Client: The target is a bacterial universal stress protein: MTDYYKNILVPVDGSEQSYKAVDEAIRIARLNHAKLHVLTVKDINKYYGAVHKGIVETPGLDQLAQDILANSKDIIREQVEYETYEIAGKPKLRIVNFAEEEDKNIDLIVIGATGTDMFDRLLVGSTTNYVINHAPCNVIVIKK

The starting nanobody, numbered sequentially along its chain, is: EVQLVESGGGLVQAGGSLRLSCVASGIRLSTPLLAWYRQPPGNERDWVATISFKSINYADSVKGRFTVSRDNAKNTLYLQMNSLEPEDTATYYCWDYHSDIWGQGTLVTVSS

Consultant: Every structure here is predicted, and every verdict on binding is computed from those structures rather than measured.

Client: What does Trp95→Asp do in the binder's CDR3?

Consultant: It leaves the predicted stability about the same, so the starting design remains the current lead. The tryptophan rests against the target's Lys46, whereas aspartate forms a salt bridge with it. The charge pairing may simply offset the lost ring contact.

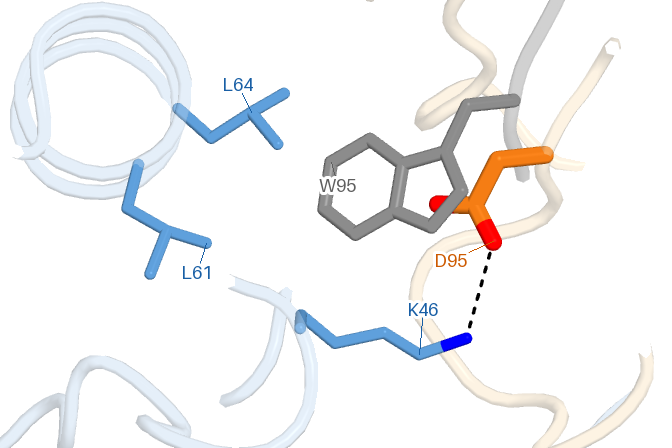
Trp95→Asp is shown with the old side chain in gray, the new one in orange, and target Lys46, Leu61 and Leu64 in blue. Here and below, any dashes link polar atoms that lie close in one sampled model; only those that persist from model to model count as bonds in the text.

Client: And Pro32→Leu, in CDR1?

Consultant: This mutation is predicted to stabilize the complex, and the candidate becomes the current lead. Proline has no steady contact, but leucine reaches the target's Gly14 and Thr116, probably covering surface that proline cannot. The pose also shifts, bringing binder framework residues Tyr37 and Arg45 against target Ile55, so the benefit may not be purely local.

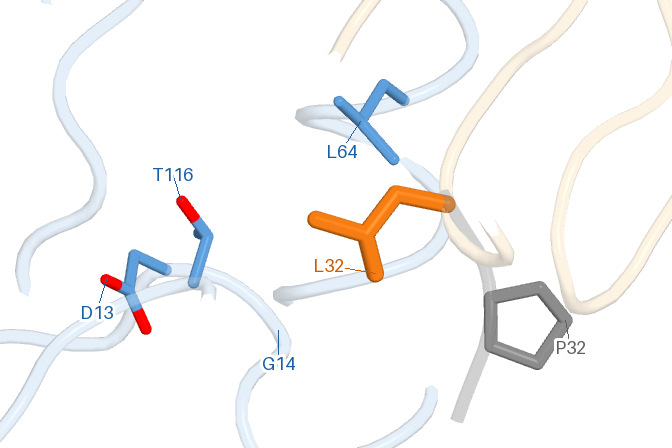
Pro32→Leu is shown with target Asp13, Gly14, Leu64 and Thr116.

Client: What about Ser52→Asn in CDR2?

Consultant: It is predicted to destabilize the complex sharply. Serine hydrogen-bonds to the target's Asp67, while asparagine bonds to Asn71 instead. The pose moves, and binder Leu32 loses target Gly14. The longer side chain seems a poor fit for the short reach to Asp67.

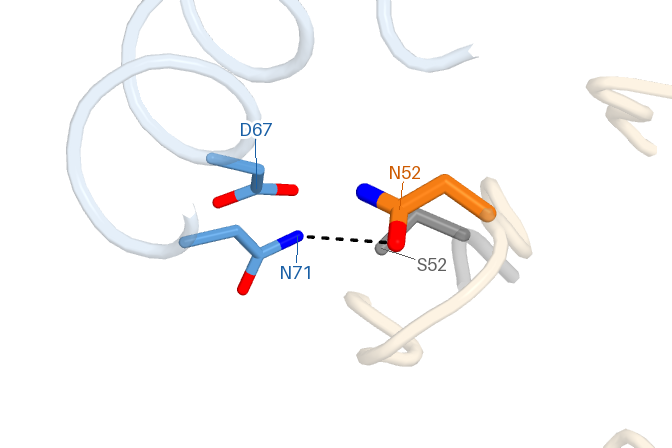
Ser52→Asn is shown with target Asp67 and Asn71, the old binder overlaid on the new pose.

Client: How does Tyr97→Glu fare in CDR3?

Consultant: The prediction is a less stable complex. Tyrosine lies against the target's Lys46, Leu61 and Leu64, and its backbone hydrogen-bonds to Lys46. Glutamate gains a salt bridge to Lys46 and touches target Tyr47, but gives up the backbone bond and both leucines. The charge pair apparently cannot make up for that.

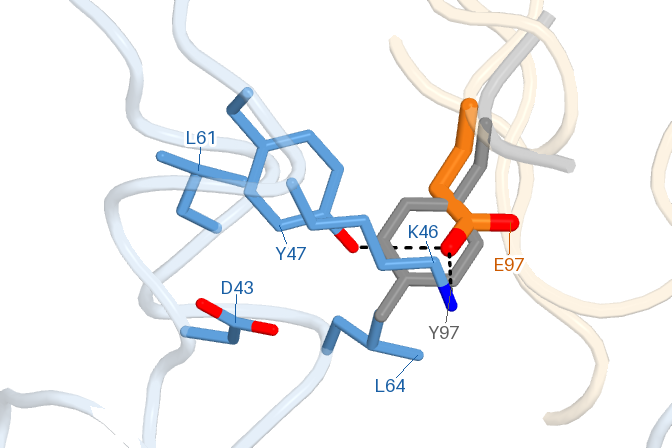
Tyr97→Glu is shown with target Lys46, Tyr47, Leu61 and Leu64.

Client: Suppose Thr31→Trp in CDR1 comes together with Ser55→Leu and Asn57→Leu in CDR2?

Consultant: Together they are predicted to be strongly destabilizing, with no reliable binding arrangement emerging. In the current lead, Thr31 makes no steady contact, Ser55 hydrogen-bonds to the target's Gln63 and Asp67, and Asn57 touches Gln63. Leucine's side chain cannot form hydrogen bonds, which may matter, but no single mutation can be blamed.

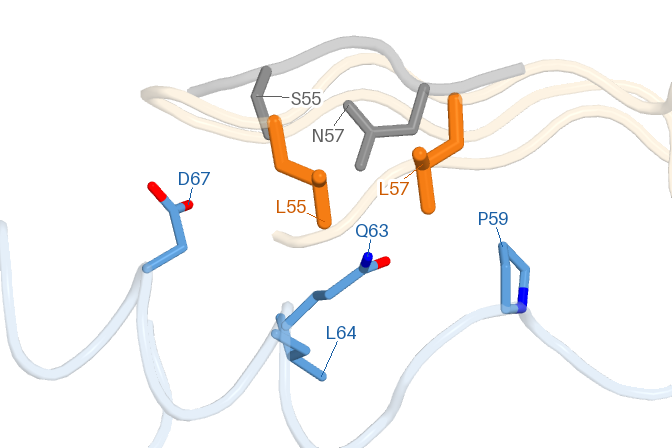
Ser55→Leu and Asn57→Leu are shown with target Pro59, Gln63, Leu64 and Asp67.

Client: What happens with Asp100→Ser in CDR3?

Consultant: The complex is predicted to gain stability, making this candidate the current lead. Aspartate touches the target's Lys46 without forming a salt bridge, whereas serine hydrogen-bonds to it. A small neutral group may suit this spot better than an unpaired charge, even though binder Trp102 loses contact with target Lys53.

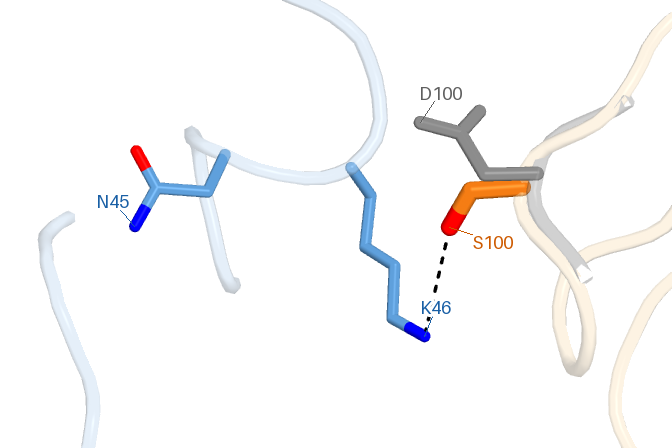
Asp100→Ser is shown with target Asn45 and Lys46.

Client: And Tyr97→Phe?

Consultant: A large destabilization is predicted, and the binder finds no dependable placement. Phenylalanine keeps the ring that meets the target's Lys46, Leu61 and Leu64, removing only the hydroxyl. Tyrosine's hydrogen bond to Lys46 comes from its backbone, so the contacts do not explain this result.

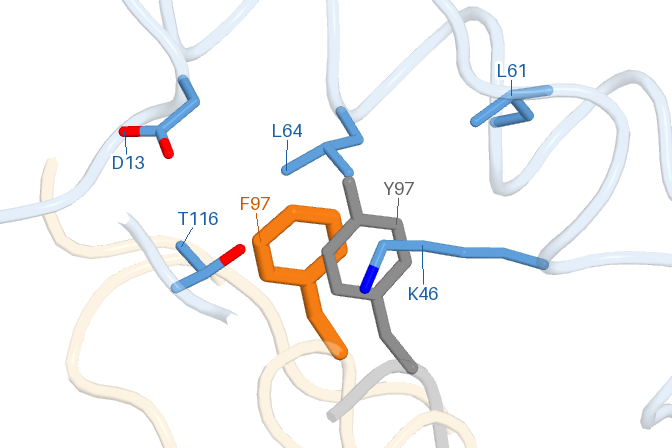
Tyr97→Phe is shown with target Lys46, Leu61, Leu64 and Thr116.

Client: What does Leu34→Val do in CDR1?

Consultant: It is predicted to destabilize the complex. Neither residue makes steady contact with the target, so the effect is presumably indirect, perhaps through altered support for the loops. Binder Leu32 loses target Leu64 and binder Ser55 loses its backbone bond to Gln63, although binder Lys54 picks up Ala70.

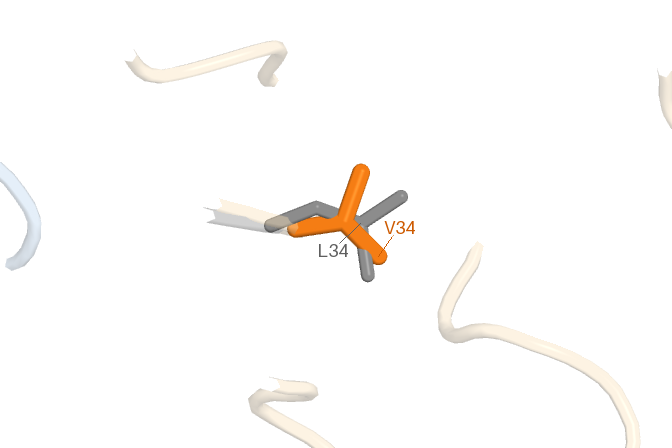
Leu34→Val is shown, with no target residue near enough to draw.

Client: How about combining Leu32→Ile, Phe53→Met and Ser55→Phe?

Consultant: Predicted stability drops steeply, and no trustworthy pose remains. In the current lead, Leu32 meets the target's Gly14 and Leu64. Phe53 in CDR2 spreads over the helical residues Leu64, Asp67, Ile68 and Asn71, and Ser55 bonds to Gln63 and Asp67. Changed shapes or lost hydrogen bonds could be responsible, but their effects cannot be separated.

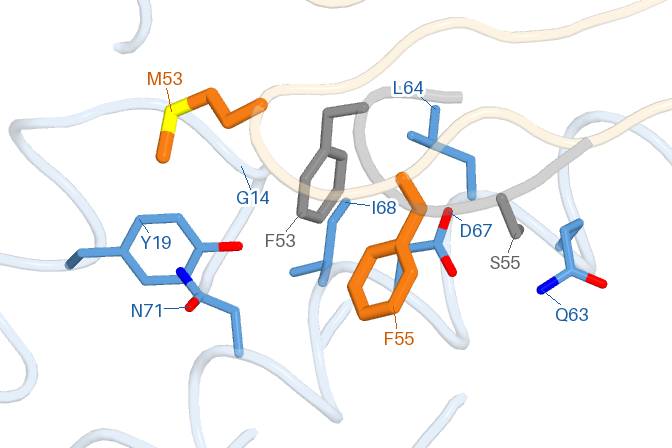
Phe53→Met and Ser55→Phe are shown with target Gln63, Leu64, Asp67, Ile68 and Asn71.

Client: And Ile56→Thr in CDR2?

Consultant: The complex is predicted to be about as stable as before, so the current lead stays. Both residues only graze the target's Gln63. Binder Asn57 loses its contacts with Gln63 and binder Ser100 loses its hydrogen bond to Lys46, which suggests those interactions are not indispensable.

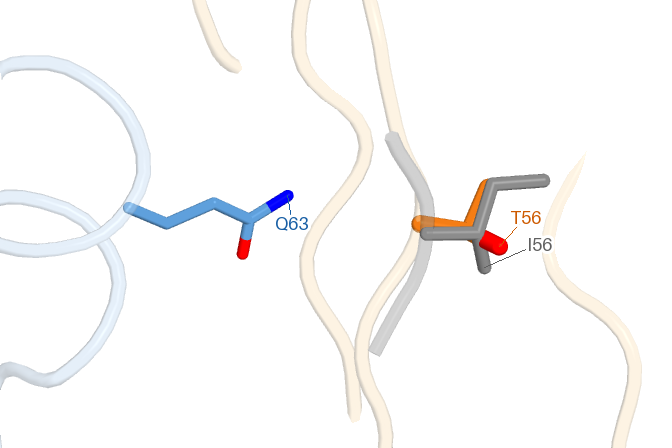
Ile56→Thr is shown with target Gln63.

Client: What about Thr50→Ser and Ser52→Thr in CDR2, along with Tyr97→Phe?

Consultant: This combination is predicted to stabilize the complex, and it becomes the current lead. Thr52 keeps the hydrogen bond to the target's Asp67 and adds contact with Gln63 and Leu64, plausibly through its extra methyl group. Ser50 only brushes target Gly60, which threonine rested against. Phe97 retains tyrosine's contacts, including the backbone bond to Lys46.

No one mutation can take the credit. Since Tyr97→Phe alone is predicted to be strongly destabilizing, its effect appears to depend on the accompanying changes.

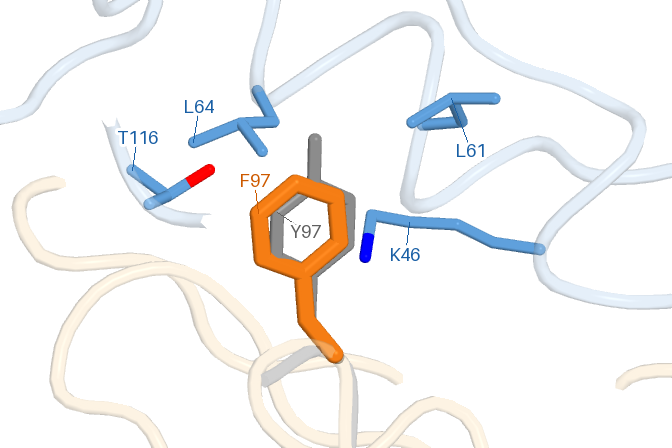
Tyr97→Phe is shown with target Lys46, Leu61, Leu64 and Thr116.

Client: How does Lys54→Tyr fare in CDR2?

Consultant: It is predicted to destabilize the complex severely. Both side chains touch the target's Asp67, but tyrosine removes a positive charge from beside that acidic residue, which may be costly. Elsewhere, binder Tyr37 loses its hydrogen bond to the backbone of target Glu57, and binder Ser55 and Ser100 lose contacts with Gln63 and Lys46, respectively.

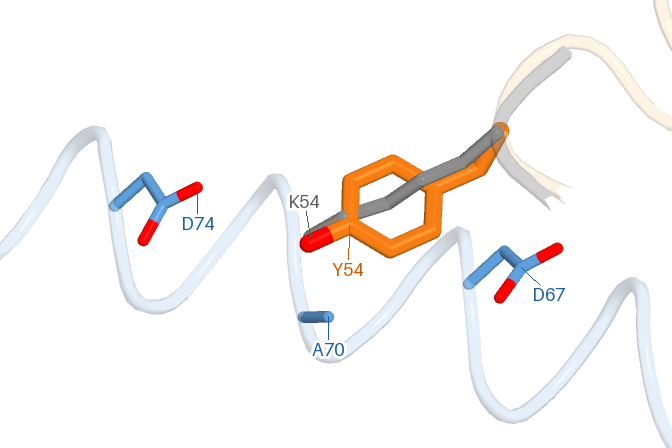
Lys54→Tyr is shown with target Asp67, Ala70 and Asp74.

Client: And Leu32→Glu?

Consultant: The predicted complex is far less stable. Leucine sits against the target's Gly14, Leu64 and Thr116, while glutamate holds no steady contact. The pose shifts, and binder Tyr37 and Trp102 both lose target Tyr47. A negative charge probably fits badly on this largely nonpolar patch, especially with target Asp13 nearby.

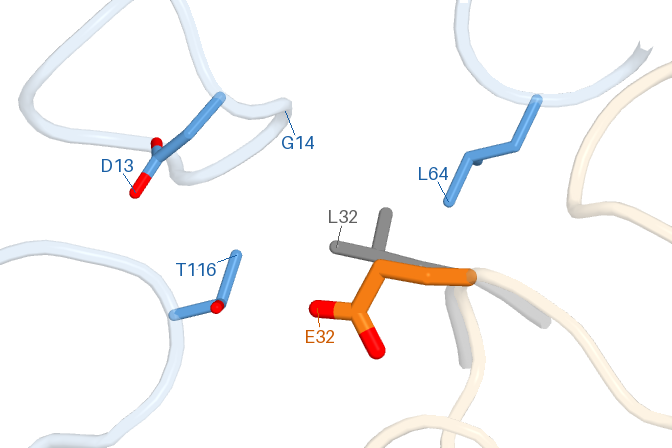
Leu32→Glu is shown with target Asp13, Gly14, Leu64 and Thr116.

Client: What does Ile27→Leu do in CDR1?

Consultant: Predicted stability is essentially unchanged, and the current lead is kept. Neither side chain engages the target steadily, so exchanging two similar hydrophobic residues here would be expected to matter little.

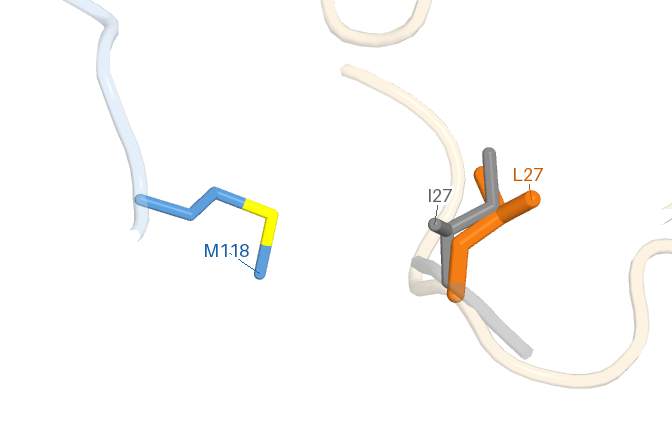
Ile27→Leu is shown with target Met118.

Client: What about Leu33→Glu, in the same loop?

Consultant: A marked destabilization of the complex is predicted. Leucine covers the target's Gly60, Leu61 and Leu64, whereas glutamate keeps only a glancing contact with Leu64. The binder repositions, and its Leu32 loses Leu64 while its Thr52 loses Gln63. Burying a carboxylate against this oily helix face is likely too costly.

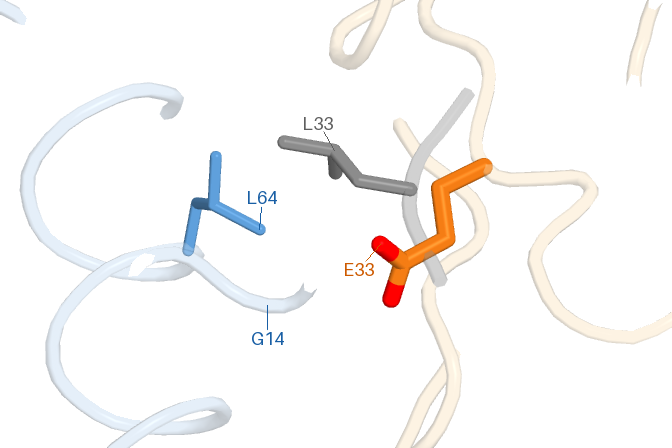
Leu33→Glu is shown with target Gly14 and Leu64, the old binder overlaid on the new pose.

Client: And Phe53→Lys?

Consultant: It is predicted to destabilize the complex greatly. The ring spans the target's Leu64, Asp67, Ile68 and Asn71, but lysine makes no lasting contact, despite the nearby negative charge. Binder Ser55 also loses its hydrogen bond to Asp67. This site appears to need a broad hydrophobic surface more than an opposite charge.

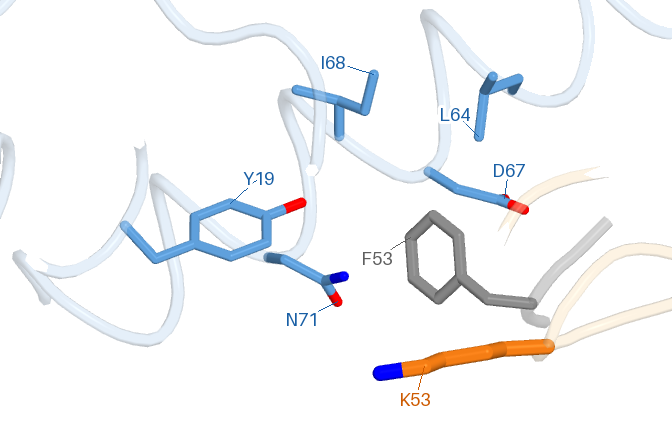
Phe53→Lys is shown with target Tyr19, Leu64, Asp67, Ile68 and Asn71.

Client: Which design comes out best overall?

Consultant: The one carrying Pro32→Leu, Thr50→Ser, Ser52→Thr, Tyr97→Phe and Asp100→Ser. Its interface is modelled with confidence, and it is predicted to form a far more stable complex than the starting nanobody.

Its sequence is: EVQLVESGGGLVQAGGSLRLSCVASGIRLSTLLLAWYRQPPGNERDWVASITFKSINYADSVKGRFTVSRDNAKNTLYLQMNSLEPEDTATYYCWDFHSSIWGQGTLVTVSS

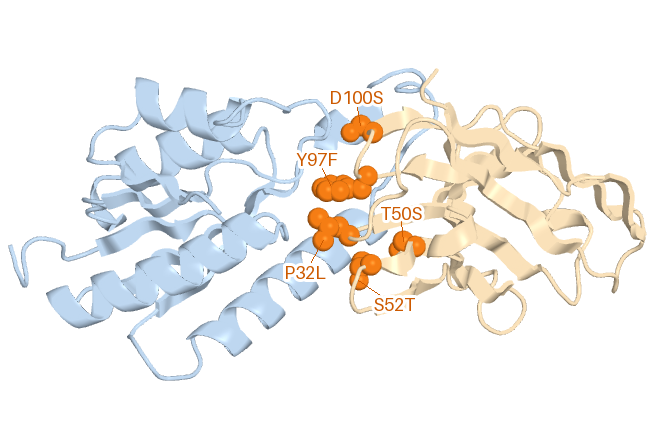
The whole final complex is shown with the target in pale blue, the binder in pale orange, and side chains that differ from the start as orange spheres.

Client: So what does this target want from a binder?

Consultant: The predictions favor hydrophobic coverage of the target helix around Leu61, Leu64 and Ile68. The binder supplies it with leucines at 32 and 33 and aromatic rings at 53 and 97, all of which meet Leu64. Phenylalanine at 97 is favored only in the company of Ser50 and Thr52.

Beside that patch, they favor short hydroxyl-bearing side chains at binder positions 52 and 55, bonding to the target's Asp67, and lysine over tyrosine at 54. Near target Lys46, serine is preferred to aspartate at binder position 100, while position 95 accepts tryptophan or aspartate. Binder framework residues Tyr37 and Trp102 extend the interface to target Tyr47, and positions 27 and 56 tolerate the modest swaps tried.

The predictions disfavor glutamate at binder positions 32, 33 and 97, lysine at 53, and asparagine at 52. They also disfavor shortening Leu34 to valine, even though it makes no steady target contact. Both combinations placing a larger hydrophobic residue at 55 fare poorly, though neither isolates that position. Above all, they favor keeping the hydrophobic contacts rather than trading them for a possible salt bridge.